Biochemist: The target is the bacterial UPF0235 protein C3F10_08020: MARLSVRVTPRASRDSVEGFDADGTLRVRVTAAPADGAANAAVTKLLARTLDLPGRDIVLVSGATARQKVFEIPVELAEARTRVDAHRNR

The starting binder is an antibody Fv: VH: QVQLVQSGAEVKKPGASVKVSCKGSGYTFTKYLIHWVRQAPGQRLEWIGEIEPKVGFAKYNQKFKGRVTLTVDISASTAYMELSSLRSEDTAVYYCARYFRGRFISAFDIWGQGTLVTVSS VL: DVVMTQSPLSLPVTPGEPASISCRSSQSVQTRSGNNYLNWYLQKPGQSPQLLIYGASNRFSGVPDRFSGSGSGTDFTLKISRVEAEDVGVYYCMQNLFDEDTFGQGTKVEIK

A model of the two together, with the target as the first chain:
Amino acid sequence: MARLSVRVTPRASRDSVEGFDADGTLRVRVTAAPADGAANAAVTKLLARTLDLPGRDIVLVSGATARQKVFEIPVELAEARTRVDAHRNR
Amino acid sequence: QVQLVQSGAEVKKPGASVKVSCKGSGYTFTKYLIHWVRQAPGQRLEWIGEIEPKVGFAKYNQKFKGRVTLTVDISASTAYMELSSLRSEDTAVYYCARYFRGRFISAFDIWGQGTLVTVSS
Amino acid sequence: DVVMTQSPLSLPVTPGEPASISCRSSQSVQTRSGNNYLNWYLQKPGQSPQLLIYGASNRFSGVPDRFSGSGSGTDFTLKISRVEAEDVGVYYCMQNLFDEDTFGQGTKVEIK
Repeated sequence: MARLSVRVTPRASRDSVEGFDADGTLRVRVTAAPADGAANAAVTKLLARTLDLPGRDIVLVSGATARQKVFEIPVELAEARTRVDAHRNR
Repeated sequence: QVQLVQSGAEVKKPGASVKVSCKGSGYTFTKYLIHWVRQAPGQRLEWIGEIEPKVGFAKYNQKFKGRVTLTVDISASTAYMELSSLRSEDTAVYYCARYFRGRFISAFDIWGQGTLVTVSS
Repeated sequence: DVVMTQSPLSLPVTPGEPASISCRSSQSVQTRSGNNYLNWYLQKPGQSPQLLIYGASNRFSGVPDRFSGSGSGTDFTLKISRVEAEDVGVYYCMQNLFDEDTFGQGTKVEIK
């Protein structure tokens, strides 16, 4: 298990993964509103597609109501970075 | 001797609420998700929701969203499922189950014994 | 919703004979890397479900090797090479790829 730090831009024009910041935070954009669980569900779904993991195995562990979120994932961060890079280059 | 032990059977009237407990023992409680699944008489298994025990974040089957609340007491190694506004079709055996996530695997490996909830006038 | 459809729903078998149970999902439960998020559970009479097969084809610890799973994508099969009396019960397939887990209707295996 590893912890993935994510910074979310809600109310974007489309769902997309922008890549990692220098500090290791993954930046993502979602169309969903920032309130409630809508943004969290959208981010989870986007991460599932990007990381090629079941959405149910991507678990929010911090930042339910914040733009800065932490998810627990069943792959190491190096593998997550490789999968993000592969997804973005398609 | 990893096990999940659930609270006993309940009889409720329509409109009431029920809270079922699920105590984990023999393992590190916070390392695994707890899921809830029910089975009405003669029916298939139906997933209710899940909770991450460290911080208490839950996900729910949309069918039950608004009526079900999942919680955890880490110090007691116990998960709870509360279902409100009970109807006769909520009569079922309710299970908790331990769920693990791996790189290529996820499954329910340990199940509680089940709690029969009967809803009748 | 991902619908899981099992066949047959009732499977009477003679002891020592093979049994085969089909499970079909309305959507693929396979990731791009080829991992199938399909599990098989057995619920013996009066008991809680127990895990038999995970990831379509992997036997859980302690499960006899007469049980085998196969398939990918949308079509999966559970086989029992030689049914024993202790194998009676209801077999469920379940997908756990998406946000909500869904189970098949169950296949009741019984000795005739």

Where do they meet?

Structural biologist: The site centers on target Arg56 and Asp57, in a helix. The heavy chain also reaches strand residues Val59, Val61 and Glu72, while the light chain covers loop residues Asp52 and Pro54. Numbering is sequential along each chain, with no antibody scheme. All structures and outcomes here come from computation, not measurement.

Biochemist: What does light S33K/Y37V do?

Structural biologist: It scores far below the parent sequence, meaning the best design so far. Light Ser33 hydrogen-bonds to target Asp52, and light Tyr37 rests on target Pro54. The variant cannot be placed reliably, so its contacts are unknown, and neither replacement can be singled out.

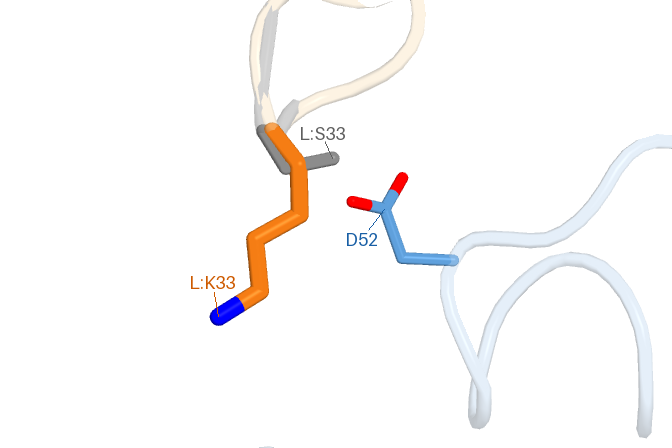
Light S33K beside target Asp52, with the old side chain gray, the new one orange and the target blue. Throughout, dashed lines are the polar contacts of just the one model drawn; a bond that most other predictions lack is treated as absent in the text.

Biochemist: And light T31I/D101T?

Structural biologist: That scores about level, so the parent sequence stays. Light Ile31 makes fuller contact with target Asp52, while light Thr101 trades a salt bridge to target Arg56 for a hydrogen bond. Heavy Lys59 also loses its bond to the target backbone. Gains and losses may cancel.

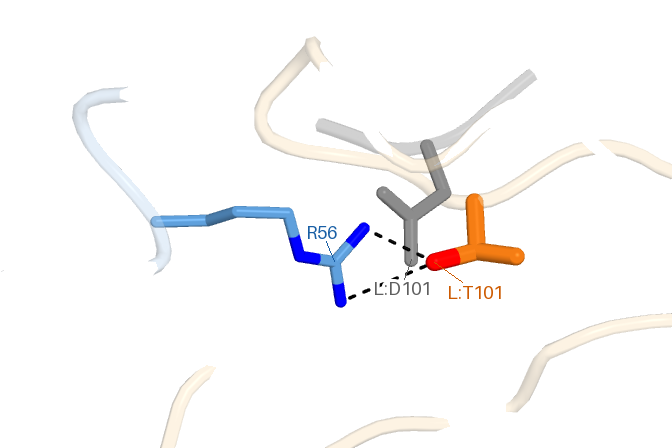
Light D101T beside target Arg56.

Biochemist: What about heavy K54R?

Structural biologist: Again about even, and it is not kept. Arginine preserves the salt bridge to target Glu72 and adds packing on target Val61, but remains near the like charge of target Arg3. A few other heavy-chain contacts disappear.

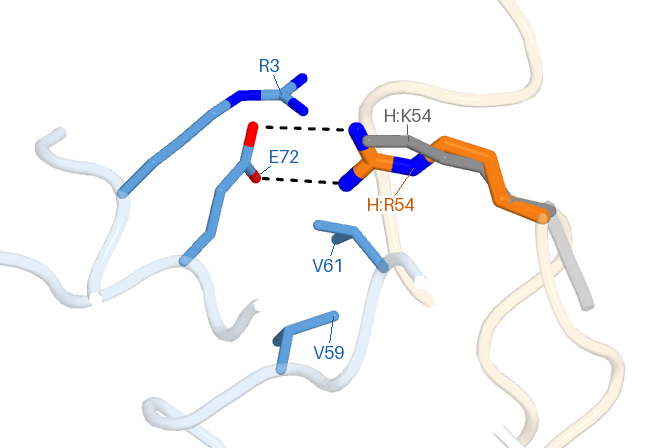
Heavy K54R with target Arg3, Val59, Val61 and Glu72, the old binder laid onto the new pose.

Biochemist: How does light R32N fare?

Structural biologist: It scores below the parent sequence. The arginine lies against target Asp52 and Arg90 and hydrogen-bonds to the backbone of target Arg49. Asparagine may be too short to do the same, though its placement is uncertain.

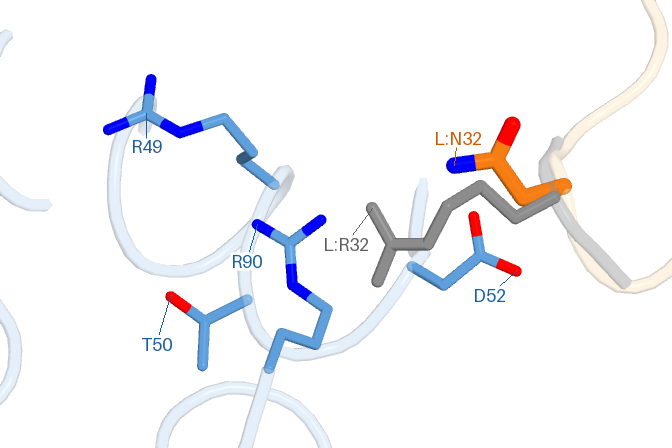
Light R32N with target Arg49, Thr50, Asp52 and Arg90.

Biochemist: And heavy H35Y/R101K?

Structural biologist: This variant falls far below. Heavy His35 hydrogen-bonds to target Arg56. Heavy Arg101 packs against target Met1, Asp57 and Val59, bonds to the target backbone and pairs with target Glu72. Lysine may not reproduce that network, or tyrosine may be too bulky; with no dependable structure, both remain guesses.

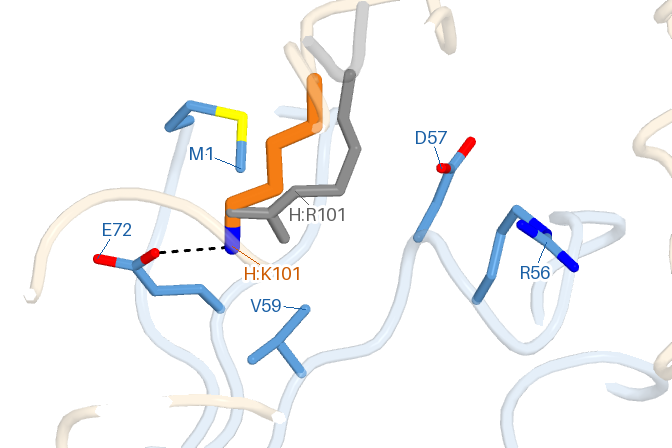
Heavy R101K with target Met1, Arg56, Asp57, Val59 and Glu72.

Biochemist: What happens with light F98H/D101V?

Structural biologist: It scores above the parent sequence and takes its place. Light Phe98 only grazes target Arg56, whereas His98 makes a backbone hydrogen bond to it. Light Val101 gives up the aspartate's salt bridge to that arginine, and heavy Lys59 loses its bond to target Ile58. The contacts alone do not clearly explain the gain.

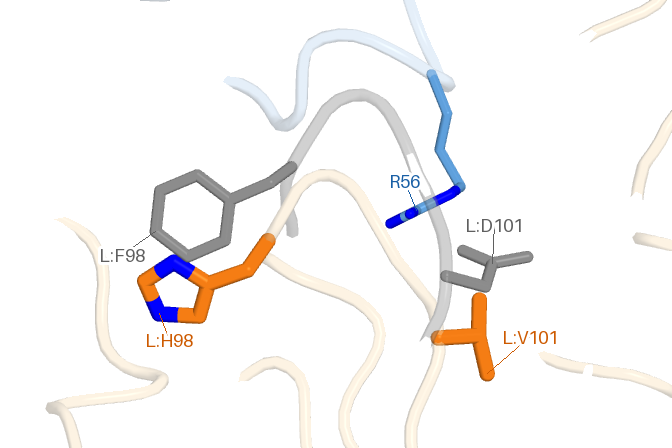
Light F98H/D101V around target Arg56.

Biochemist: And heavy Y99K on that background?

Structural biologist: The score is far below. Heavy Tyr99 packs against target Arg56 and hydrogen-bonds to target Asp57. Lysine removes the ring and could put positive charge beside the arginine, but no trustworthy pose emerges.

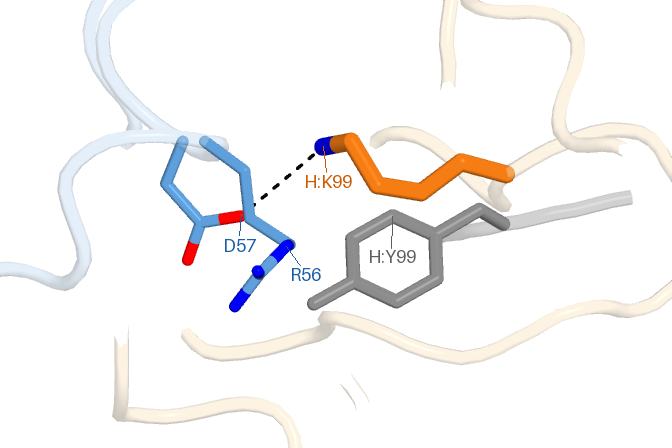
Heavy Y99K with target Arg56 and Asp57.

Biochemist: What about heavy E52Q with light S33Y/E100V?

Structural biologist: Together they score above the parent sequence, and all three carry forward. Light Tyr33 exchanges serine's hydrogen bonds to target Asp52 for packing on target Asp52 and Arg83, plausibly helped by its broad ring. Heavy Gln52 still contacts target Val59, and light position 100 still hardly reaches target Arg56. Heavy Glu50 gains packing on that arginine, while some packing on target Val59 and Val61 is lost. No single replacement can take the credit.

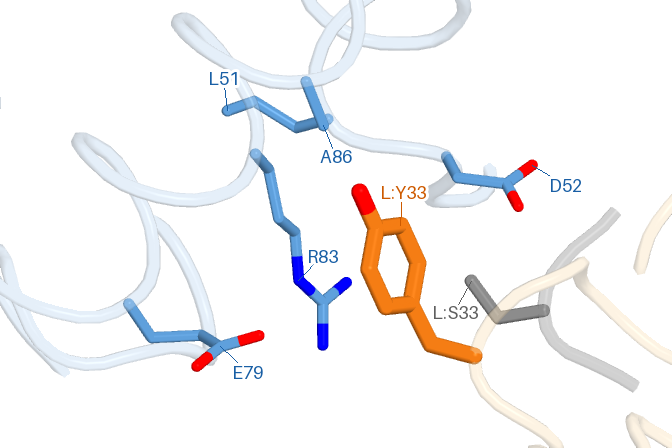
Light S33Y with target Leu51, Asp52, Glu79, Arg83 and Ala86.

Biochemist: How does heavy S106F with light R32S compare?

Structural biologist: It scores below. Heavy Phe106 swaps a hydrogen bond to target Asp57 for packing on target Asp57 and Pro74. Light Ser32 hydrogen-bonds to target Asp52 but lacks arginine's packing, and light Thr31 loses its packing there too. Either replacement could be responsible.

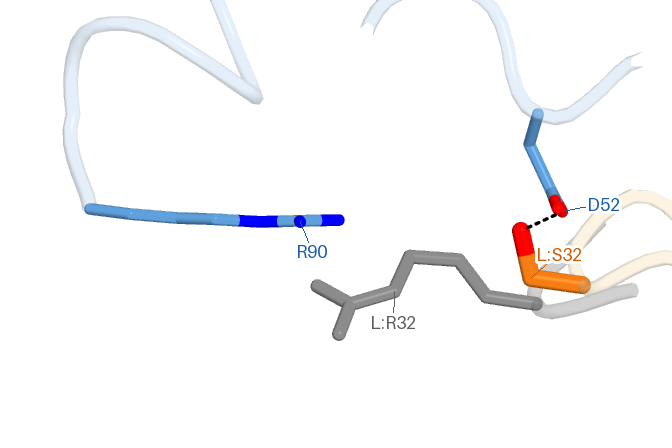
Light R32S with target Asp52 and Arg90.

Biochemist: What does heavy Y99K do in the current parent sequence?

Structural biologist: Once more it scores far below. This time lysine is modelled against target Arg56, with a salt bridge to target Asp57 replacing tyrosine's hydrogen bond. Apparently that charge pair cannot make up for the ring.

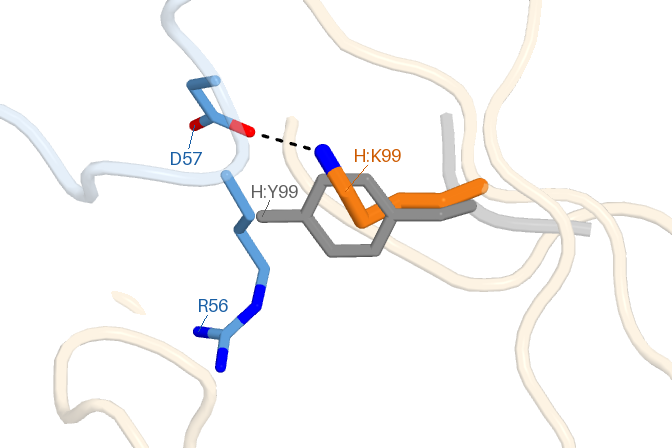
Heavy Y99K beside target Arg56 and Asp57.

Biochemist: And light T31R/Y33E?

Structural biologist: The pair comes in below the parent sequence. Light Arg31 adds a salt bridge to target Asp52, and light Glu33 forms one with target Arg83. However, tyrosine's packing is gone and the glutamate sits near negatively charged target Glu79, which may outweigh both bridges.

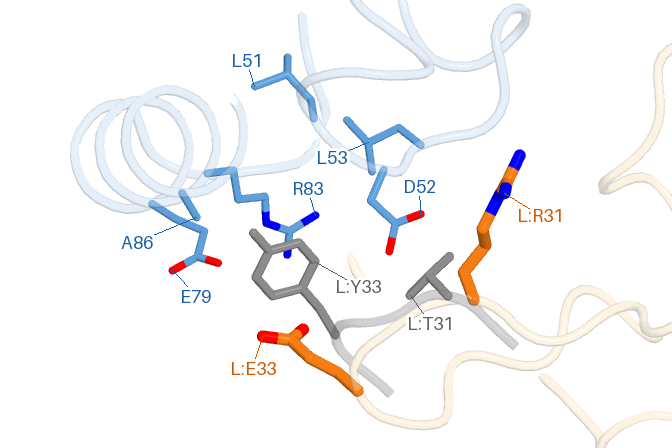
Light T31R/Y33E with target residues including Asp52, Glu79 and Arg83.

Biochemist: What about heavy Y99H?

Structural biologist: It scores above and becomes the parent sequence. Histidine keeps both the packing on target Arg56 and the hydrogen bond to target Asp57. Nearby, heavy Arg103 gains a backbone-to-backbone bond with target Pro74 and a salt bridge with target Glu79. Perhaps the smaller polar ring lets the loop settle better.

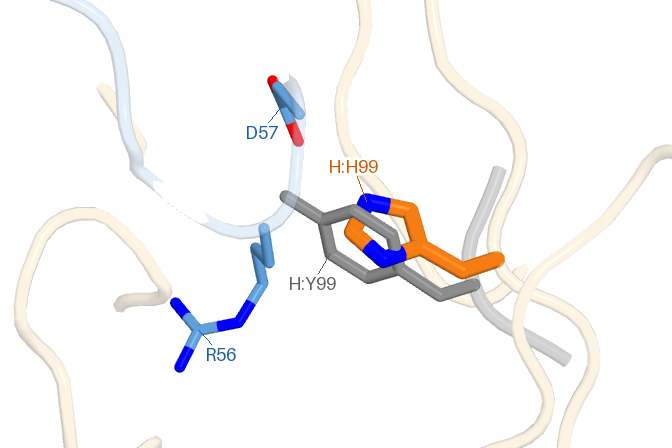
Heavy Y99H with target Arg56 and Asp57.

Biochemist: And heavy R103K with light N96W?

Structural biologist: That scores far below. Heavy Lys103 loses arginine's contacts with target Pro74, Val75 and Glu79, merely brushing target Met1 and Glu76. Light Trp96 keeps the backbone bond to target Arg56 and adds packing on it and target Asp57, while heavy Arg101 stops packing on Asp57. The lost arginine contacts are a plausible cause, but tryptophan's bulk may contribute.

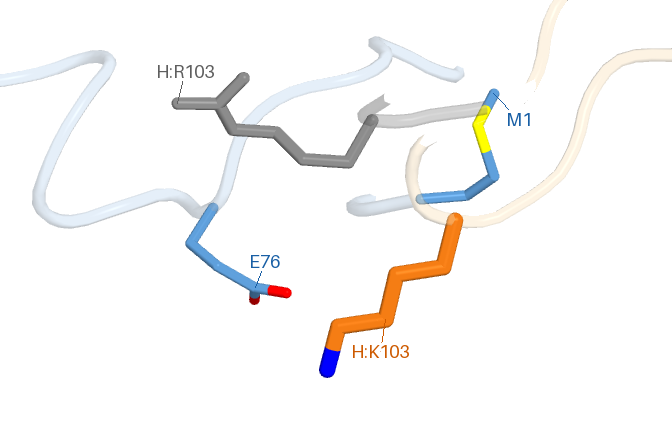
Heavy R103K with target Met1 and Glu76, the old binder laid onto the new pose.

Biochemist: How about heavy A107G with light R32S/V101D?

Structural biologist: The variant lands far below the parent sequence. Light Asp101 restores the salt bridge to target Arg56, while light Ser32 trades packing and a salt bridge with target Asp52 for a hydrogen bond. Heavy position 107 has no consistent target contact either way, yet heavy Arg103 loses its hold on target Pro74, Val75 and Glu79. Glycine might loosen that loop, though its effect is not isolated.

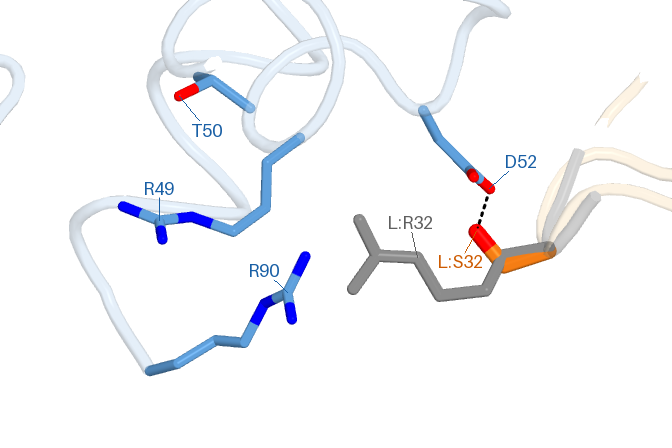
Light R32S with target Arg49, Thr50, Asp52 and Arg90.

Biochemist: And heavy H99D?

Structural biologist: It scores far below. Aspartate scarcely reaches target Arg56 and loses the hydrogen bond to target Asp57, whose negative charge may repel it. Heavy Arg101 and Arg103 shed contacts as well.

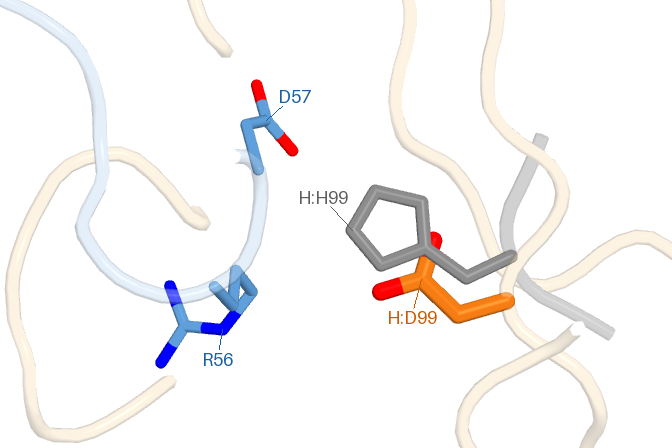
Heavy H99D with target Arg56 and Asp57.

Biochemist: Which design is best overall?

Structural biologist: The one carrying heavy E52Q/Y99H and light S33Y/F98H/E100V/D101V. It scores far above the start, with a confidently predicted interface: VH: QVQLVQSGAEVKKPGASVKVSCKGSGYTFTKYLIHWVRQAPGQRLEWIGEIQPKVGFAKYNQKFKGRVTLTVDISASTAYMELSSLRSEDTAVYYCARHFRGRFISAFDIWGQGTLVTVSS VL: DVVMTQSPLSLPVTPGEPASISCRSSQSVQTRYGNNYLNWYLQKPGQSPQLLIYGASNRFSGVPDRFSGSGSGTDFTLKISRVEAEDVGVYYCMQNLHDVVTFGQGTKVEIK

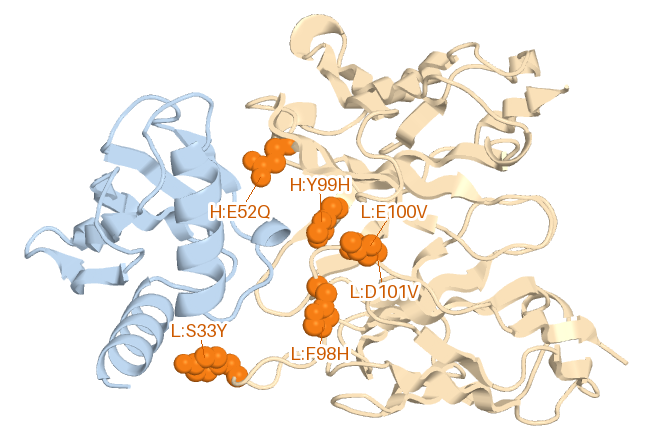
The whole final complex, with the target pale blue, the binder pale orange and side chains that differ from the start as orange spheres.

Biochemist: So what does this target want from a binder?

Structural biologist: The predictions favor a polar ring at heavy 99 against target Arg56 and Asp57, histidine ahead of tyrosine. In the best design, heavy Glu50 pairs with Arg56, light-chain backbone at 96, 98 and 99 hydrogen-bonds to it, and heavy Ser106 bonds to Asp57. Arginine is also favored at light 32, beside target Asp52.

More tentatively, because the evidence comes from combined replacements, they favor arginines at heavy 101 and 103 facing target Glu72 and Glu79, tyrosine at light 33, and histidine at light 98 with valine at light 101. They argue against lysine or aspartate at heavy 99, shortening those arginines, and giving up ring packing just to add a salt bridge.